Mutating a nanobody against a DUF3806 domain-containing protein

The target, a DUF3806 domain-containing protein from Myxococcota: MDAVRRQLRDHADGLVRTLARVGIELEYDHAGVAAVDRYIEANRALWSADDCDRMALAIGAFVGECMVAVYGGQWREDAERGPGVHLPAADITAFPLTKAGKHIRGDHSDSVASFFDVAGAIIAKGGIDRM

The starting nanobody, numbered sequentially along its chain: QVQLQESGGGLVQAGGSLRLSCAASGHTSSIGIMGWFRQAPGKEREFVGAIRRLGNSTSYADSVKDRFTISRDNAKNTVYLEMNNLKPEDTAVYYCAASTRFDGDTNRAENYNYWGQGTQVTVSS

The two are predicted to dock like this:
């Protein structure tokens, strides 16, 4: 998993550099997730299909790294669904690459900011008590 | 733009082994998933197995688990399908496919952007 996380972090760091060139400063935190959410909303109508796939990887990796930093998440592989972030406090696995792709392509009710907030809310409620 | 070329198909006796290769060229850095599908005459195309670029994790159809192995040579942008203990029902045209997505289900053909021309595998009893 270390090699997979390094690849994902490299993509996320690339996004940070790219957005810095256009005046968007990203940190690996809640505010960073909100910023990429706004970036998707501002730009997705202009992206080609190839752009969407590339951005889903970069933004999903960024949001996933935010879950690592803020929620204590750990990347784990899922052969059927792809890379996910396991959130031990809630014993759930989130799939930020998939969520980013859904948000970018305009799927109904999908937002990386809402996705990140929901994960935080589940953790705050103690996760295990809901099971 | 990605181009896929399969090779290694042929005639083999039941119980035998065969290795298929799929060479990818073009914008190969954009490929997140490489998959194998097959289609027998008069049947729908079916999923065989796939490998993800991230982590090299593999998945397989139940019918081929424990007999087929997918591997990837990163330096050559080539994916292999090693088929062991072949059965007559494995007879099909085998297609290599590539997706530019890094997420999502590997077993749905509609998730794949690029397809090879196919290579015939025939297993005789």
């Amino acid at each position: 998993m270390d090699a997979v996380r390094r690849q994902l972090r490299d993509h996320a760091d690339g996004l940070v550099r790219t957005l810095a060139r256009v005046g968007i400063e990203l940190e690996y935190d809640h505010a960073g997730v909100a910023a990429v959410d706004r970036y998707i909303e501002a730009n997705r109508a202009l992206w080609s299909a190839d752009d969407c796939d590339r951005m889903a990887l970069a933004i999903g990796a960024f949001v996933g790294e935010c879950m690592v930093a803020v929620y204590g998440g750990q990347w784990r592989e899922d052969a059927e669904r792809g890379p996910g972030v396991h959130l031990p406090a809630a014993d759930i696995t989130a799939f930020p690459l998939t969520k980013a792709g859904k948000h970018i392509r305009g799927d109904h009710s999908d937002s990386v900011a809402s996705f990140f907030d929901v994960a935080g809310a589940i953790i705050a409620k103690g996760g295990i008590d809901r099971m | 733009q990605v181009q896929l070329q399969e090779s290694g198909g042929g005639l083999v006796q039941a119980g035998g082994s065969l290795r298929l290769s799929c060479a990818a060229s073009g914008h190969t850095s954009s490929i997140g998933i490489m998959g194998w599908f097959r289609q027998a005459p008069g049947k729908e195309r079916e999923f065989v197995g796939a490998i993800r670029r991230l982590g090299n994790s593999t998945s397989y159809a139940d019918s081929v688990k424990d007999r087929f192995t997918i591997s990837r040579d990163n330096a050559k942008n080539t994916v292999y399908l090693e088929m062991n203990n072949l059965k007559p029902e494995d007879t099909a045209v085998y297609y290599c496919a590539a997706s530019t997505r890094f997420d999502g289900d590997t077993n749905r053909a509609e998730n794949y952007n690029y397809w090879g021309q196919g290579t015939q595998v025939t297993v005789s009893s």

All structures and outcomes here were computed by a prediction model, not measured, and may not reflect real binding.

Once S57R and G104F were introduced in the first trial, the nanobody was predicted to bind far more weakly than the starting design, which remained the template (the best design so far). Ser57 in CDR2 had rested on target Ala79, and Gly104 in CDR3 had formed a backbone-to-backbone hydrogen bond with target Arg81. With two bulky replacements, the model could not place the binder reliably, and either could have been responsible.

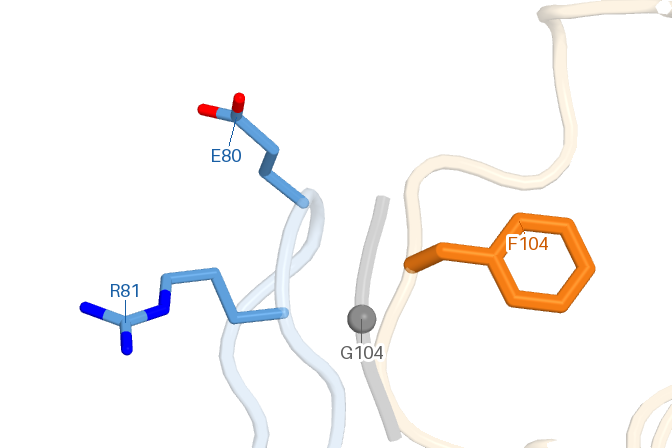
G104F near target Glu80 and Arg81, with the old side chain in gray, the new one in orange and target residues in blue. Each close-up shows one of several predicted models, with close polar atoms joined by dashes; only those that persist from model to model count as bonds in the text.

Versus the template, R52S, G55R, S59T and F102W together bound far worse in the prediction. Arg52 in CDR2 had hydrogen-bonded to the backbone of target Ala79 and Glu80 and lain against Gly82, a reach that serine probably cannot match. Binder Phe102 had contacted target Leu57, while Gly55 and Ser59 only grazed the target. No dependable pose emerged, and the four effects could not be separated.

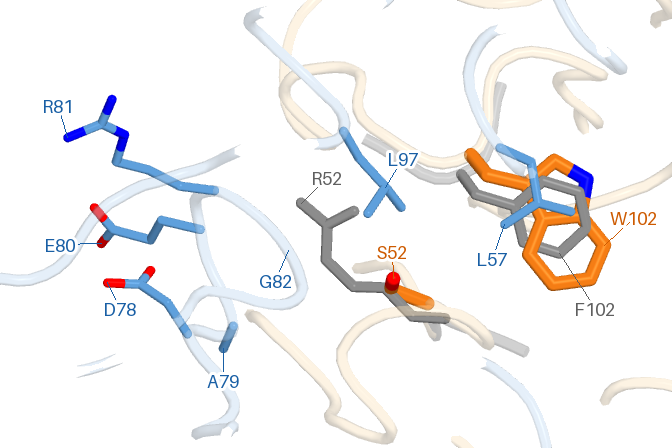
F102W and R52S overlaid on the template's pose, with target Leu57, Leu97 and Asp78 to Gly82.

Predicted binding strength for the T106I variant was about level with the template. Thr106 in CDR3 had only brushed target Ala79 and Glu80, whereas isoleucine formed a backbone-to-backbone hydrogen bond with Glu80. The added bond brought no clear benefit, and the mutation was not kept.

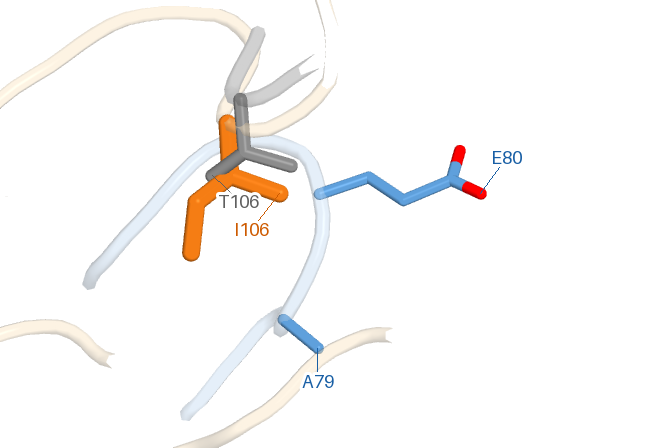
T106I beside target Ala79 and Glu80.

With T58F and G104L in place, the nanobody became a far weaker binder in the model. Thr58 in CDR2 had scarcely reached target Ala79, so the main contact at stake was again Gly104's bond to target Arg81. The variant had no trustworthy pose, though the two mutations could not be judged separately.

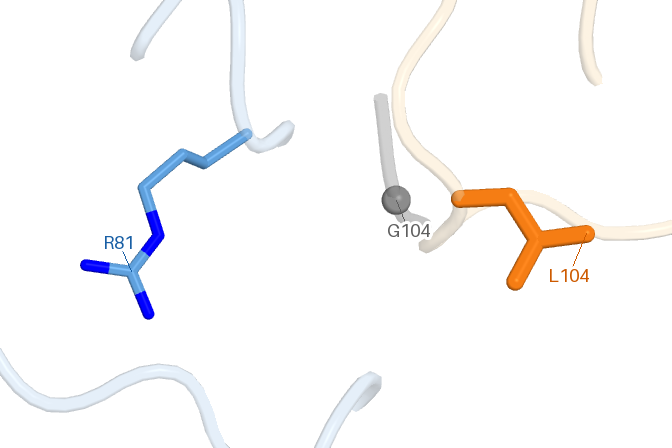
G104L overlaid on the template's pose, next to target Arg81.

Compared with the template, R52K with R101I was expected to bind far worse. Isoleucine removed a positive charge in CDR3 that had sat near the target's positive Arg105, which might seem helpful. Lysine kept the charge at binder position 52 but lacked arginine's flat, branched tip, which can donate hydrogen bonds to several backbone oxygens. That loss may have mattered, but no reliable pose was available to check.

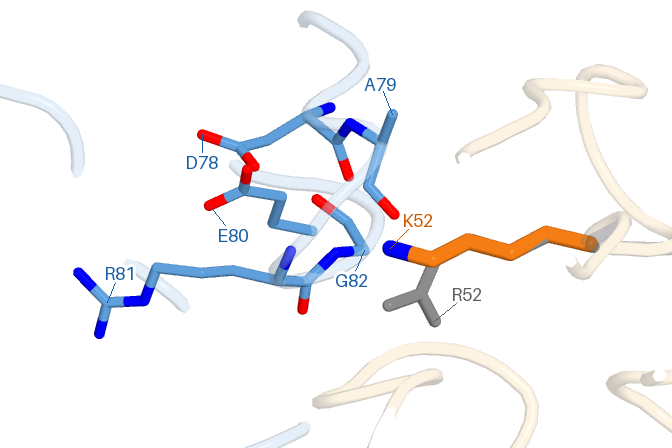
R52K overlaid on the template's pose, with target Asp78 to Gly82.

Binding for the variant carrying L54R and F102L was computed to be far below the template's. Leu54 in CDR2 had nestled against target Gln7 and Pro83, and Phe102 against target Leu57. One mutation put a charge into a packing position and the other shrank a hydrophobic side chain. Either might explain why the model no longer settled on a pose.

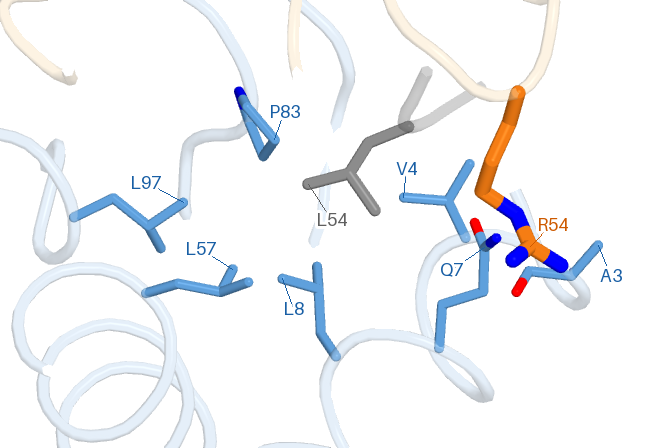
L54R overlaid on the template's pose, among target Val4, Gln7, Leu8 and Pro83.

Once G104R was introduced alone, the nanobody became a weaker predicted binder. The backbone bond to target Arg81 gave way to an uncertain pose, as in both earlier variants that replaced Gly104. This suggested that the close approach of the two backbones needs glycine's small size or flexibility.

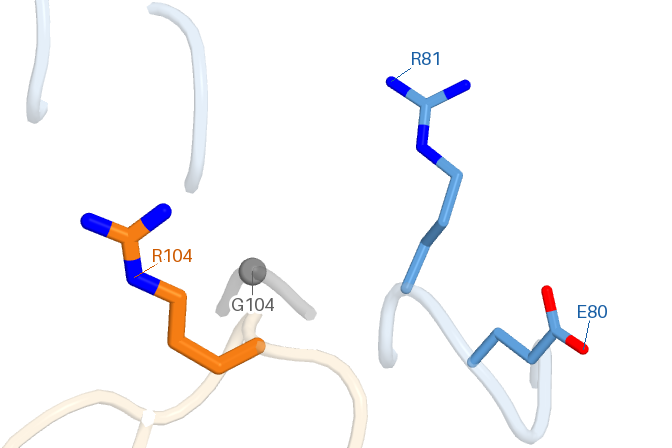
G104R near target Glu80 and Arg81.

Versus the template, the CDR3 combination F102P, D103Y, D105F and N107S was predicted to bind better, and it became the new template. Pro102 kept the contact with target Leu57 and added Asp53 and Leu97. Asp103 had touched target Leu97 and Thr98, while the larger Tyr103 also covered Ala56 and Gly101 and hydrogen-bonded to Arg105. Phe105 lay against target Glu80 and Arg81, replacing an aspartate that had hardly met Glu80. Ser107 hydrogen-bonded to Glu80, where asparagine had made no lasting contact. Although binder Arg52 lost its bond to target Ala79, broader packing and the removal of two acidic side chains plausibly outweighed that. The gain belonged to the set as a whole.

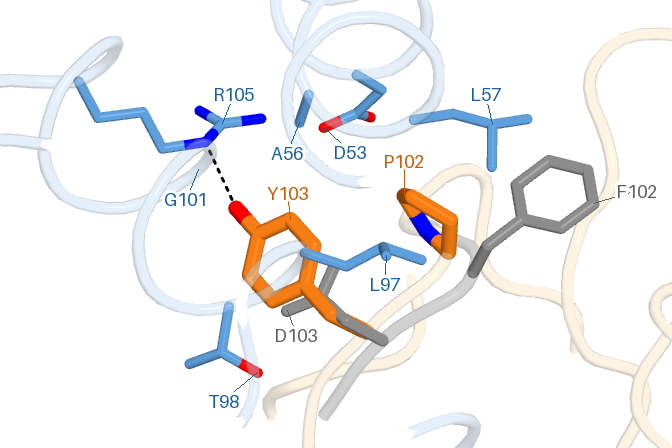
D103Y and F102P with target Asp53, Ala56, Leu57, Leu97, Thr98, Gly101 and Arg105.

Modelled binding strength for T106I, tried on this new background, was higher than for the template, and the mutation was carried forward. Thr106 already had the backbone bond to target Glu80. Isoleucine kept it and added packing against that residue, while binder Ser107 gained a backbone hydrogen bond to it. Contacts from binder Ser59 to target Ala79 and from binder Pro102 to target Leu97 were lost. The remodelled loop had apparently positioned a previously neutral mutation to be useful.

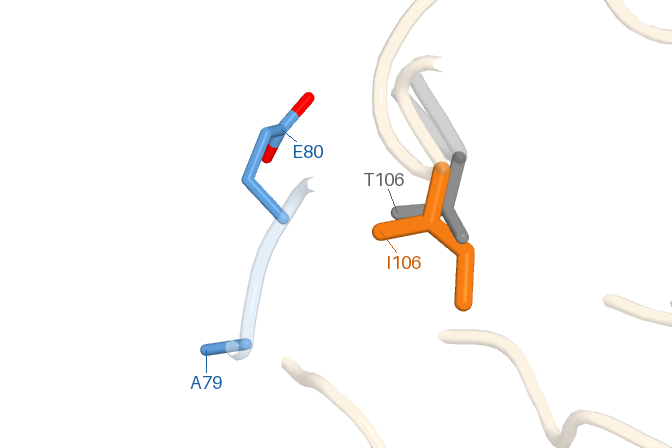
T106I with target Ala79 and Glu80.

With G55L introduced, the nanobody became a weaker binder in the prediction, so the template stood. Gly55 in CDR2 had made a backbone hydrogen bond to target Gln7. Leucine packed against target Val4 and Glu77 but lost that bond, and the new packing apparently did not compensate.

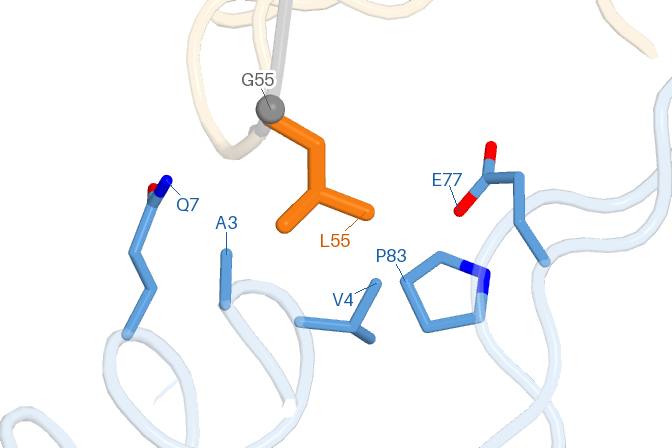
G55L among target Ala3, Val4, Gln7, Glu77 and Pro83.

Against the template, S107D was computed to bind far worse. Ser107 had held target Glu80 through both backbone and side-chain hydrogen bonds. Aspartate lost them and set one negative charge beside another, which probably explained the drop. Added packing by binder Thr100 on target Asp53 and binder Pro102 on target Leu97 did not rescue it.

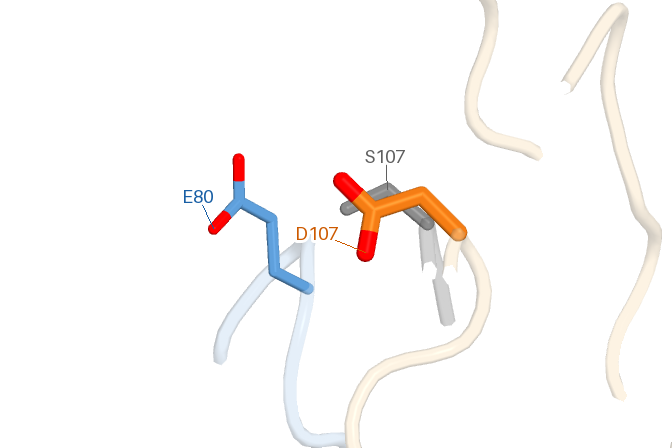
S107D beside target Glu80.

Expected binding strength for the Y103R variant was far lower than for the template. Tyr103 had spread over target Ala56, Leu97, Thr98 and Gly101 and bonded to Arg105. Arginine retained only Thr98, and binder Pro102 lost target Leu57 as well. A flexible, positive side chain seemed a poor substitute for a ring on this largely nonpolar helical patch bordered by an arginine.

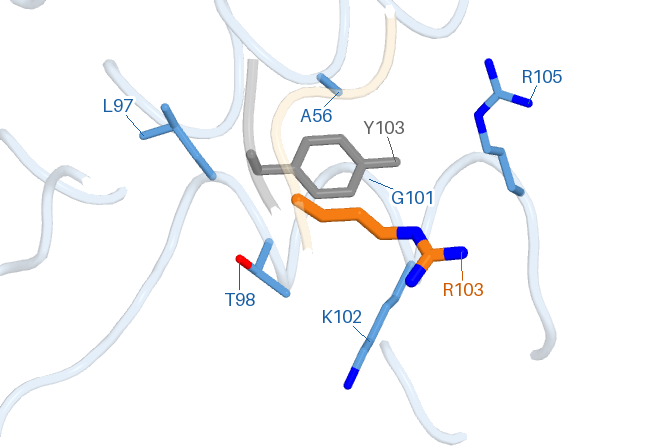
Y103R with target Ala56, Leu97, Thr98, Gly101, Lys102 and Arg105.

Once F105L was introduced, the nanobody was predicted to be neither appreciably tighter nor weaker, and Phe105 stayed. Leucine packed against target Glu80 and Arg81 just as phenylalanine had. The nonpolar stems of those charged residues seemed to accept a hydrophobic partner with or without a ring.

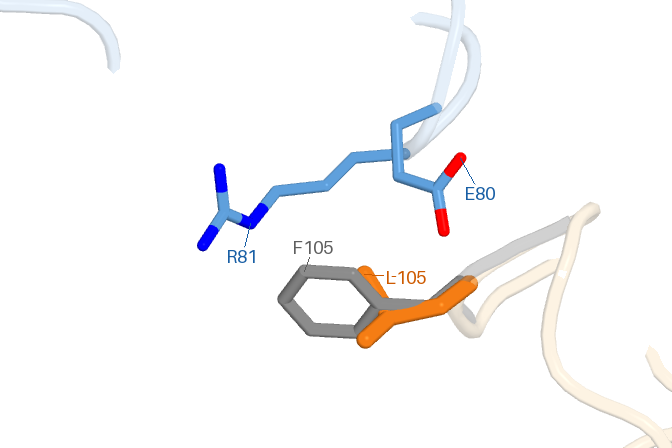
F105L next to target Glu80 and Arg81.

Versus the template, R101E with S107R bound far worse in the model. On paper, both offered opposite charges, Glu101 to target Arg105 and Arg107 to target Glu80. Yet no credible pose formed. Losing the short serine's hydrogen bonds may have contributed, but R101E was never tested alone.

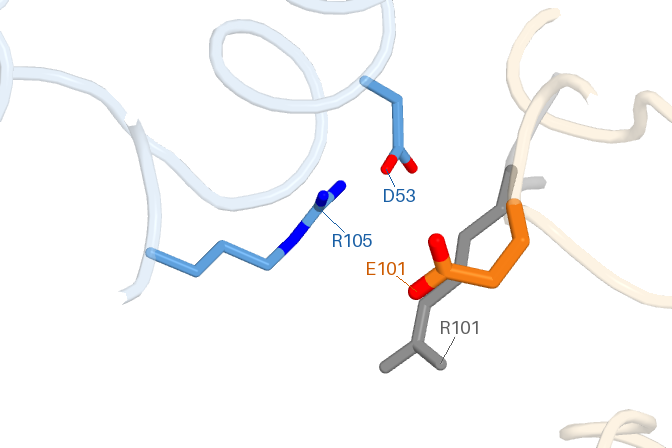
R101E near target Asp53 and Arg105.

Predicted binding for the variant combining R52K, S57K, Y103D and S107D fell far below the template's. In the template, Arg52 formed a salt bridge with target Glu77 besides contacting Glu80 and Gly82, and Ser57 hydrogen-bonded to Glu77. The variant changed both, removed the Tyr103 ring and repeated the unfavorable Asp107. Its pose was unreliable, and no single cause could be identified.

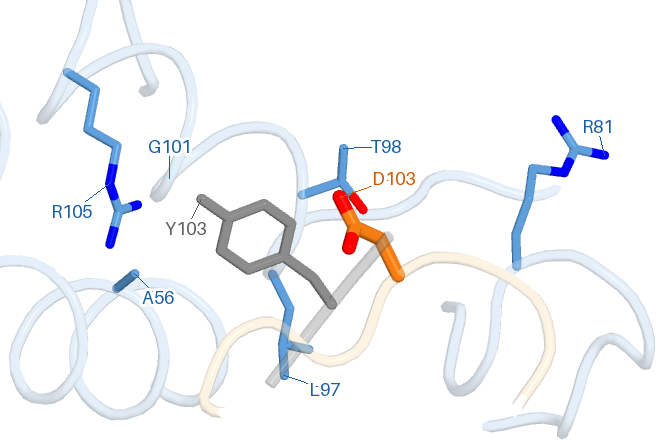
Y103D with target Ala56, Arg81, Leu97, Thr98, Gly101 and Arg105.

Once G32N and G55L were introduced together, the nanobody became a tighter predicted binder, and both were kept. This time Leu55 packed against target Val4, Gln7 and Glu77 while preserving the backbone bond to Gln7. Position 32 in CDR1 had no stable target contact as either glycine or asparagine. Since G55L alone had fared worse on the same template, Asn32 presumably helped indirectly, perhaps by influencing loop shape, though the contacts did not show how.

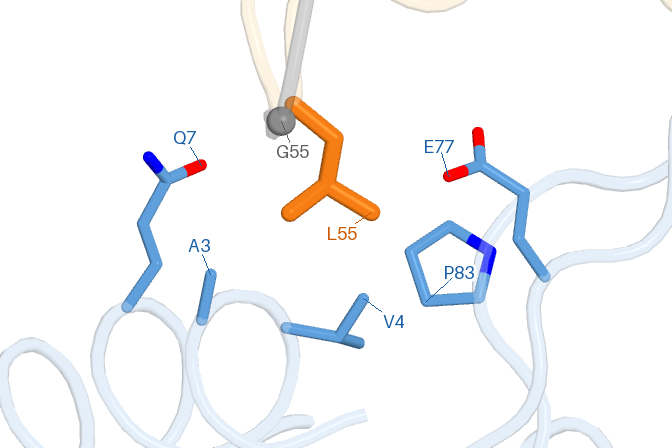
G55L with target Ala3, Val4, Gln7, Glu77 and Pro83.

That variant was the best design overall, with a confidently modelled interface and far better predicted binding than the start. It carried G32N, G55L, F102P, D103Y, D105F, T106I and N107S: QVQLQESGGGLVQAGGSLRLSCAASGHTSSINIMGWFRQAPGKEREFVGAIRRLLNSTSYADSVKDRFTISRDNAKNTVYLEMNNLKPEDTAVYYCAASTRPYGFISRAENYNYWGQGTQVTVSS

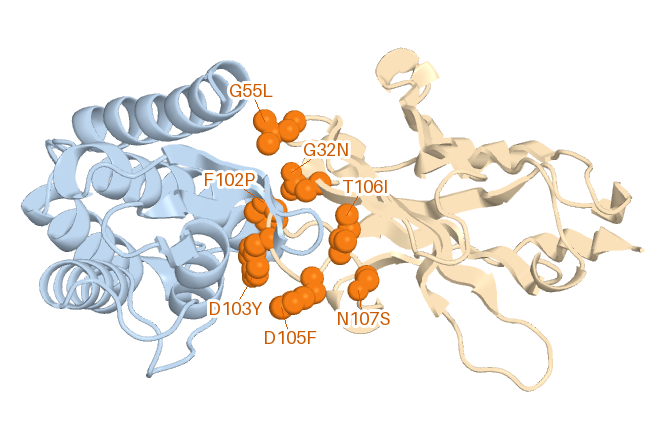
The final complex, with the target in pale blue, the binder in pale orange and side chains that differ from the start as orange spheres.

For this target, the predictions favor a CDR3 that covers the helical patch and grips the stretch around Glu80. On the patch, that meant binder Tyr103 across target Ala56, Leu97, Thr98 and Gly101, with binder Pro102 on target Asp53 and Leu57 and binder Thr100 bonded to Asp53. Around target Glu80 and Arg81, they favor glycine at binder position 104, phenylalanine or leucine at 105, isoleucine at 106 and a small hydrogen-bond donor, serine, at 107.

In CDR2, the favored design kept Arg52 on the target's Glu80 backbone, Leu54 against target Leu8 and Pro83, and Ser57 bonded to target Glu77, although none of the three was varied alone. Leu55 was favored only alongside Asn32, with its bond to target Gln7 intact. The predictions argue against a bulky side chain at binder position 104, arginine at 103 and aspartate at 107, and they give no support to choosing mutations by charge pairing alone.